Mutating a minibinder against a DUF7768 domain-containing protein

The starting design is an 82-residue minibinder that lays its second and third helices across a mostly helical patch of its target, a DUF7768 domain-containing protein. All structures and outcomes here are computed, with no experiment behind them.

Target sequence: MSEATLAIAKLRTNKPNPNYRPLIFVVAPFTEVVKKDPVIVHKVQSYCRFVYQHGGIPICPQLYLPQFINLHHSQEFQVATFINIVLLTKCAEAWSFGKPTHDMCYFIRFAKRKNKNIRYFNNEMEAN

Starting binder: MSLSKEEVERLVREELRRLEERYGEGHPDEDIRFAFRIAKKAIEDILKEYEDPEEIARKVRFSLGLFRAFVEMEEEDARRNQ

Co-folded model of the target and the binder:
Amino acid sequence: MSEATLAIAKLRTNKPNPNYRPLIFVVAPFTEVVKKDPVIVHKVQSYCRFVYQHGGIPICPQLYLPQFINLHHSQEFQVATFINIVLLTKCAEAWSFGKPTHDMCYFIRFAKRKNKNIRYFNNEMEAN
Amino acid sequence: MSLSKEEVERLVREELRRLEERYGEGHPDEDIRFAFRIAKKAIEDILKEYEDPEEIARKVRFSLGLFRAFVEMEEEDARRNQ
């Protein structure tokens, strides 16, 4: 088998894994989640499930960071902000749910500056 | 510990002044302005909340390190896009 034929065969066997699931940053109401309103927390959890059901890996630090970070303490808020930015930067896409809040608008603008694919859904997880 | 809280605070505020000149509200990049506002607030609160100069210095160094890491990320992205 020629070297060219081997190179072409190697490229074909390096096709993306068909089970690959992109990391998708979930943009959701952060301030309301910090207040731990169980209705809002449950709704944001359903957004993560929606991402999972539609072939993505949901990344939603807004749900888990408040469990161990005091977001009212400015030093810890600085850490949380950088964690969110790092994770958003590593995601392939951002999916935004519901009417954008001030914090959501920041993440949407940041995602746009990083040329991420952004999809918009309403509170019922319907496109547009 | 060779420095008092007052001496550490003076050094920290001088560094904040230098960083504000460069990365404050006059900076063209909105994300850097936002990151600096957050870091400045954290450092000002460190100065209010702690009395031990060595602890203040460690916490301020950490906060500035996070800010500098963000600036490096933004500068690296700019170089790749050039």

On binder helix 2, Glu30 and Asp31 pair with target arginines, Phe34 rests on target Tyr106, and Asp45 and Glu49 hydrogen-bond to the target stretch from His73 to Gln75. On helix 3, Phe62, Leu66 and Phe70 cover the target's hydrophobic Val79, Phe82, Ile85 and Phe110, while Glu74 and Asp77 pair with its Lys114. Each round mutates the incumbent, the best binder so far.

Does Ala42Val sacrifice binding strength? Yes, predicted strength falls sharply. Ala42 on helix 2 sits against target Gln75, and with valine the binder finds no reliable placement. The branched side chain may be too bulky for so close an approach.

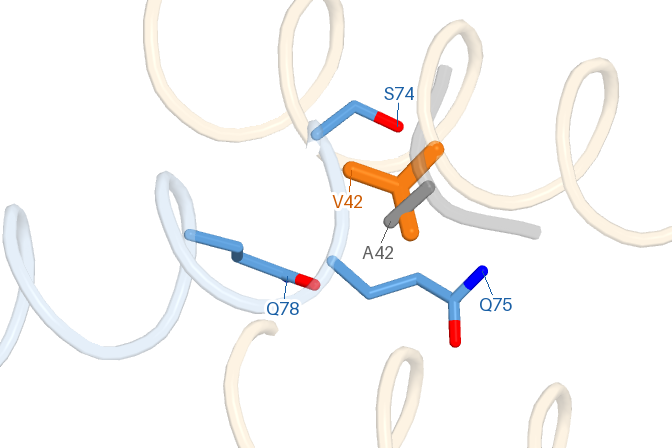
Ala42Val beside target Ser74, Gln75 and Gln78, with the old side chain gray, the new one orange and target residues blue. Only one of the repeated predictions is pictured each time, with dashes for its possible hydrogen bonds; the text follows the consensus of the predictions, so the two can differ.

How does the Glu30Gly variant bind compared with the incumbent? It is predicted to bind about equally, so the incumbent stays. Glycine gives up packing and a salt bridge with target Arg109, suggesting that this pairing is dispensable, perhaps because binder Asp31 engages the same arginine.

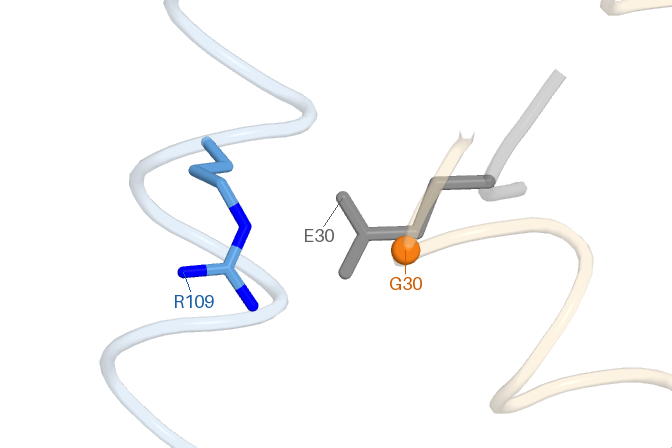
Glu30Gly beside target Arg109.

Do Ala39Leu and Ser63Asp strengthen binding? No, modelled binding gets much weaker. Ala39 grazes target Gln78 and Ser63 hydrogen-bonds to it, whereas the variant has no dependable bound structure. Either added bulk or added charge near that glutamine could be responsible.

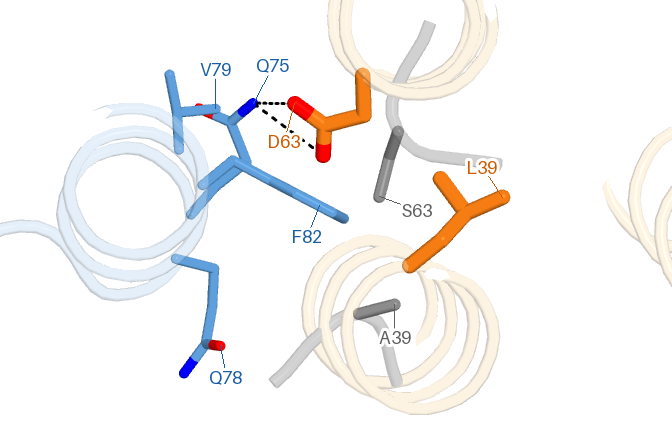
Ser63Asp and Ala39Leu with target Gln75, Gln78, Val79 and Phe82.

After Phe70Leu, does the binder attach better? Yes, it is predicted to attach far better and becomes the incumbent. Phenylalanine lies against target Ile85 and Phe110, while leucine lies against Phe82 and Ile85. Binder Met73 takes over target Phe110, and binder Asp77 and Asn81 gain contacts with target Arg113, although Asp29 loses its salt bridge and Ile38 leaves target Thr81. The smaller, more flexible side chain may let helix 3 settle more snugly.

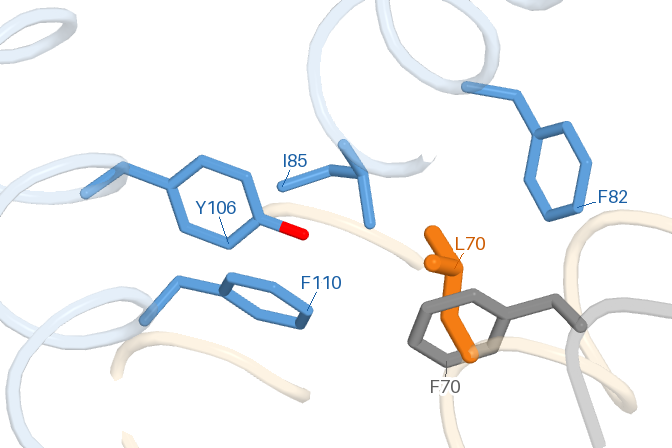
Phe70Leu among target Phe82, Ile85, Tyr106 and Phe110.

If we make Ala42Thr, do we lose affinity? Yes, computed affinity drops steeply. Threonine keeps the contact with target Gln75 and adds a hydrogen bond to the backbone of target Ser74, but binder Met73 leaves target Phe110. As with valine, a branched side chain may disturb how the helices sit.

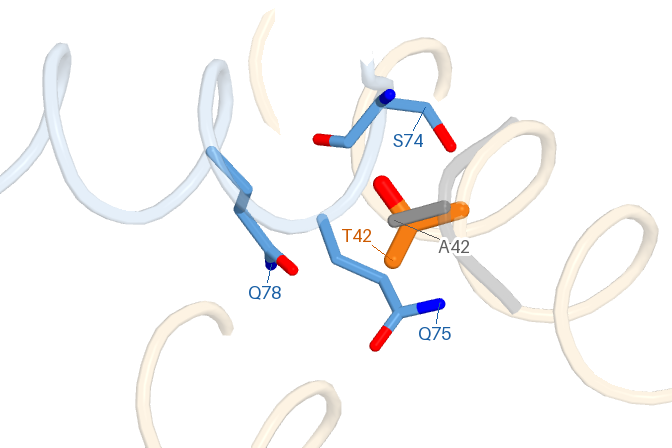
Ala42Thr beside target Ser74, Gln75 and Gln78.

Is Asp77Thr bad news for binding? Yes, predicted binding suffers. Asp77, late in helix 3, forms salt bridges with target Arg113 and Lys114. Threonine still touches the first and hydrogen-bonds to the second, but the missing charge probably matters. Binder Met73 also loses its packing against target Phe82 and Phe110.

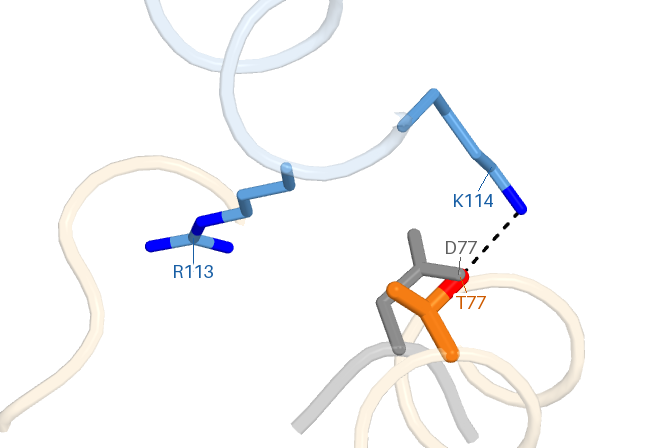
Asp77Thr with target Arg113 and Lys114.

Do Leu70Phe and Ala78Arg cost binding strength? Yes, the prediction is weaker. The restored phenylalanine keeps target Ile85 but loses Phe82, and binder Met73 comes off target Phe110. Arg78 replaces a noncontacting alanine and brings positive charge close to target Arg113. Either change could hurt.

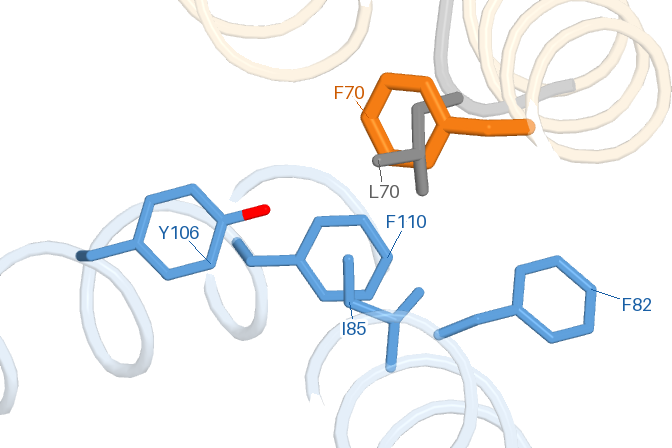
Leu70Phe among target Phe82, Ile85, Tyr106 and Phe110.

How does a variant with Phe34Tyr, Lys41Arg and Phe62Arg compare with the incumbent? It is expected to bind more weakly. Tyr34 stays on target Tyr106, and Arg41 leans more fully on target Ser74 than lysine does. Arg62 abandons a light contact with target Val79, a poor partner for a charged group, though no single mutation can be blamed.

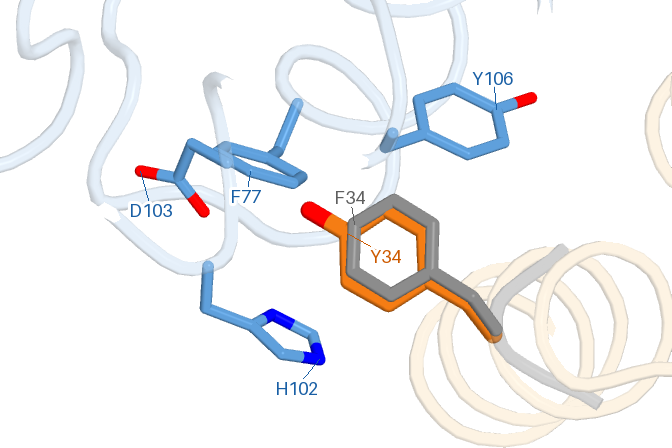
Phe34Tyr with target Phe77, His102, Asp103 and Tyr106.

Does Glu49Pro strengthen binding? No, computed binding is far weaker. Glutamate hydrogen-bonds to target His73 and Gln75, and proline holds neither. Lacking a backbone amide hydrogen, proline may also distort the end of helix 2. Farther away, binder Met73 and Asn81 lose contacts with target Phe110 and Arg113.

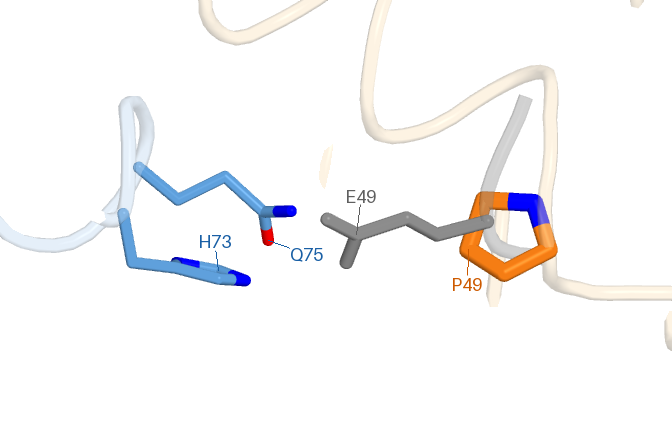
Glu49Pro beside target His73 and Gln75.

With His27Asn and Lys59Arg, does the binder attach better? Yes, predicted attachment improves, and both mutations join the incumbent. Loop position 27 makes no lasting target contact either way. On helix 3, Lys59 only brushes target Gln75, whereas arginine hydrogen-bonds to it. That bond is a plausible explanation, but the mutations are not tested separately.

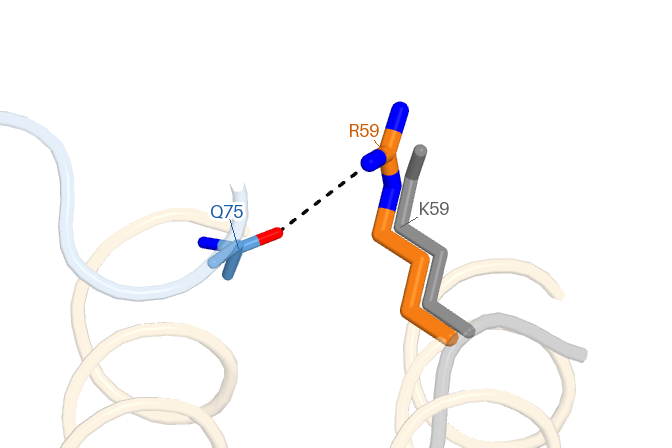
Lys59Arg beside target Gln75.

If we make Arg22Lys, Ala35Gln and Ala78Lys, do we lose affinity? No, we gain predicted affinity, and all three are carried forward. Positions 22, on helix 1, and 78 have no stable target contact before or after. Gln35 reaches target Tyr106, which alanine does not, and both packs against it and hydrogen-bonds to it. Binder Met73 gains target Lys114, while it and Ala69 leave target Phe82. The tyrosine contact may help, but the gain belongs to the trio.

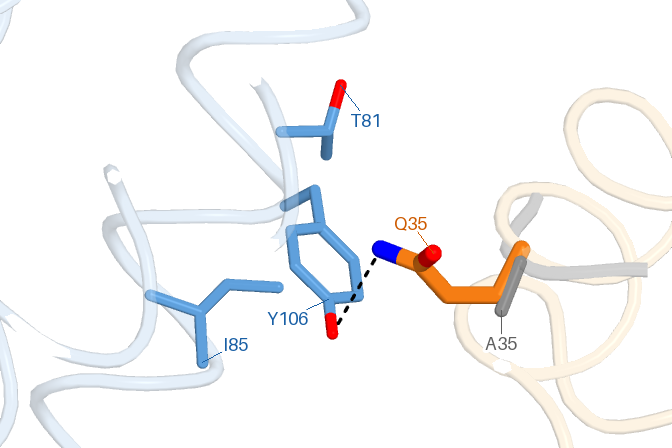
Ala35Gln with target Thr81, Ile85 and Tyr106.

Are Ile38Leu and Asp77Glu bad news for binding? Yes, modelled binding suffers badly. Leu38 keeps target Phe77 but trades Gln78 for Thr81. The longer Glu77 keeps the salt bridge to target Lys114 and loses the one to Arg113, which pairs with binder Glu74 instead. Binder Glu49 also loses its bond to target Gln75. Both swaps preserve chemical character, so shape and reach probably matter at one or both sites.

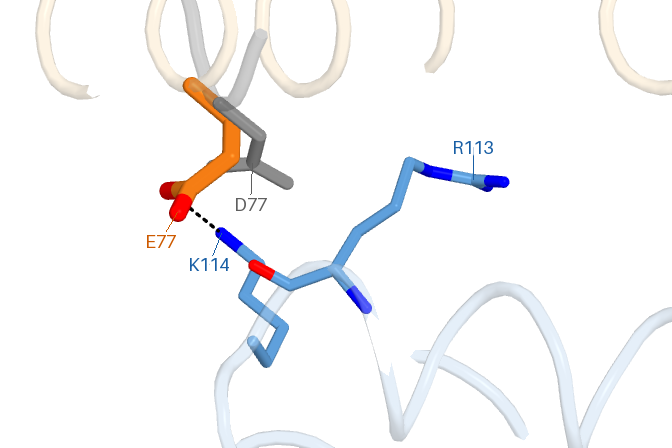
Asp77Glu with target Arg113 and Lys114.

Do Gln35Met and Ala42His sacrifice binding strength? Yes, the predicted loss is large. In the incumbent, Gln35 bonds to target Tyr106 and Ala42 nestles against target Gln75 and Gln78, but the variant cannot be placed with confidence. Crowding by histidine would fit the valine and threonine results, though losing glutamine's amide may contribute.

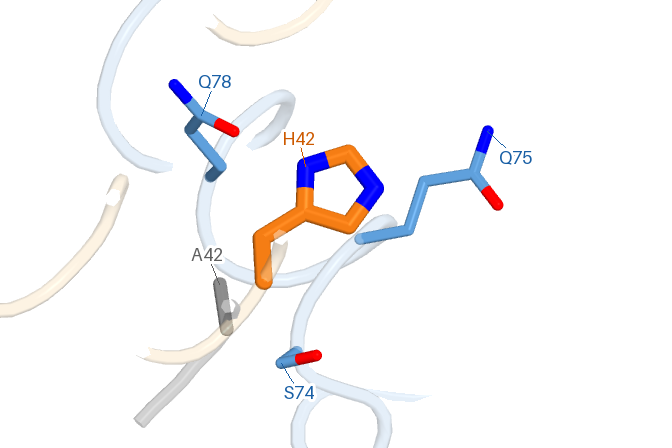
Ala42His beside target Ser74, Gln75 and Gln78.

How does the variant with Gln35Ile and Ala39Ser bind relative to the incumbent? It is predicted to bind much more weakly. Isoleucine touches target Tyr106 but cannot keep the hydrogen bond. Serine turns a glancing contact with target Gln78 into a hydrogen bond, while binder Ile38 shifts from that glutamine to target Thr81. The lost bond or the altered packing may outweigh the new bond.

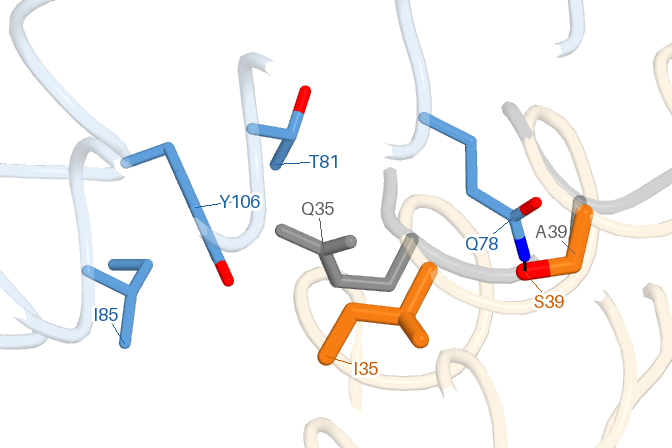
Gln35Ile and Ala39Ser with target Gln78, Thr81, Ile85 and Tyr106.

Do Asp31Leu, Gln35Gly and Glu74Leu strengthen binding? No, modelled binding weakens. Both leucines widen their packing to include target Phe110, but Leu31 forfeits the salt bridge to target Arg109. Gly35 lets go of target Tyr106 and may loosen the helix, and binder Phe34 loses target His102 and Asp103. The extra hydrophobic contact apparently cannot make up for these losses.

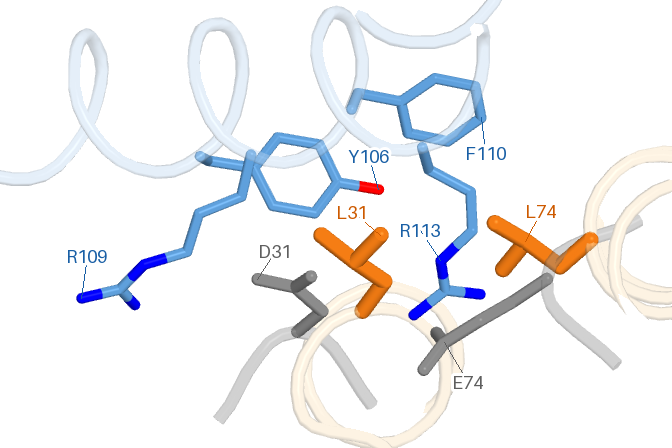
Asp31Leu and Glu74Leu with target Tyr106, Arg109, Phe110 and Arg113.

After Asp77Lys, does the binder attach better? No, it is expected to attach far less well. The salt bridges to target Arg113 and Lys114 vanish, and lysine finds no lasting partner. Repulsion between like charges would explain why this loss is larger than the one with neutral threonine.

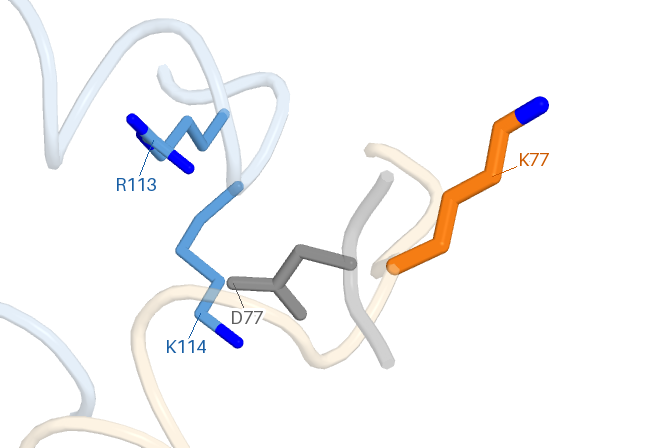
Asp77Lys with target Arg113 and Lys114.

The best design overall carries Arg22Lys, His27Asn, Ala35Gln, Lys59Arg, Phe70Leu and Ala78Lys. It is predicted to bind far better than the start, through a confidently modelled interface.

Final binder: MSLSKEEVERLVREELRRLEEKYGEGNPDEDIRFQFRIAKKAIEDILKEYEDPEEIARRVRFSLGLFRALVEMEEEDKRRNQ

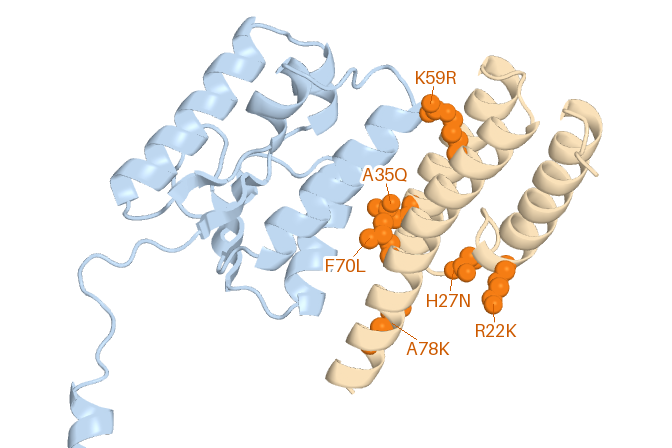
The whole final complex, with the target pale blue, the binder pale orange and side chains that differ from the start as orange spheres.

On binder helix 3, the predictions favor leucine over phenylalanine at position 70, flanked by Leu66 and Met73 over the target's hydrophobic patch, and aspartate at 77, facing target Arg113 and Lys114. On helix 2 they favor a small alanine at 42 and a hydrogen-bonding glutamate at 49, both beside target Gln75. Single mutations support the choices at 42, 49, 70 and 77.

Less certainly, since the evidence comes from combined mutations, they favor binder Gln35 against target Tyr106, Arg59 against target Gln75 and Asp31 against target Arg109, with Ile38, Ala39 and Ser63 kept around target Gln78. Binder Glu30 appears dispensable. The predictions argue against larger side chains at 42, proline at 49 and a neutral or positive residue at 77.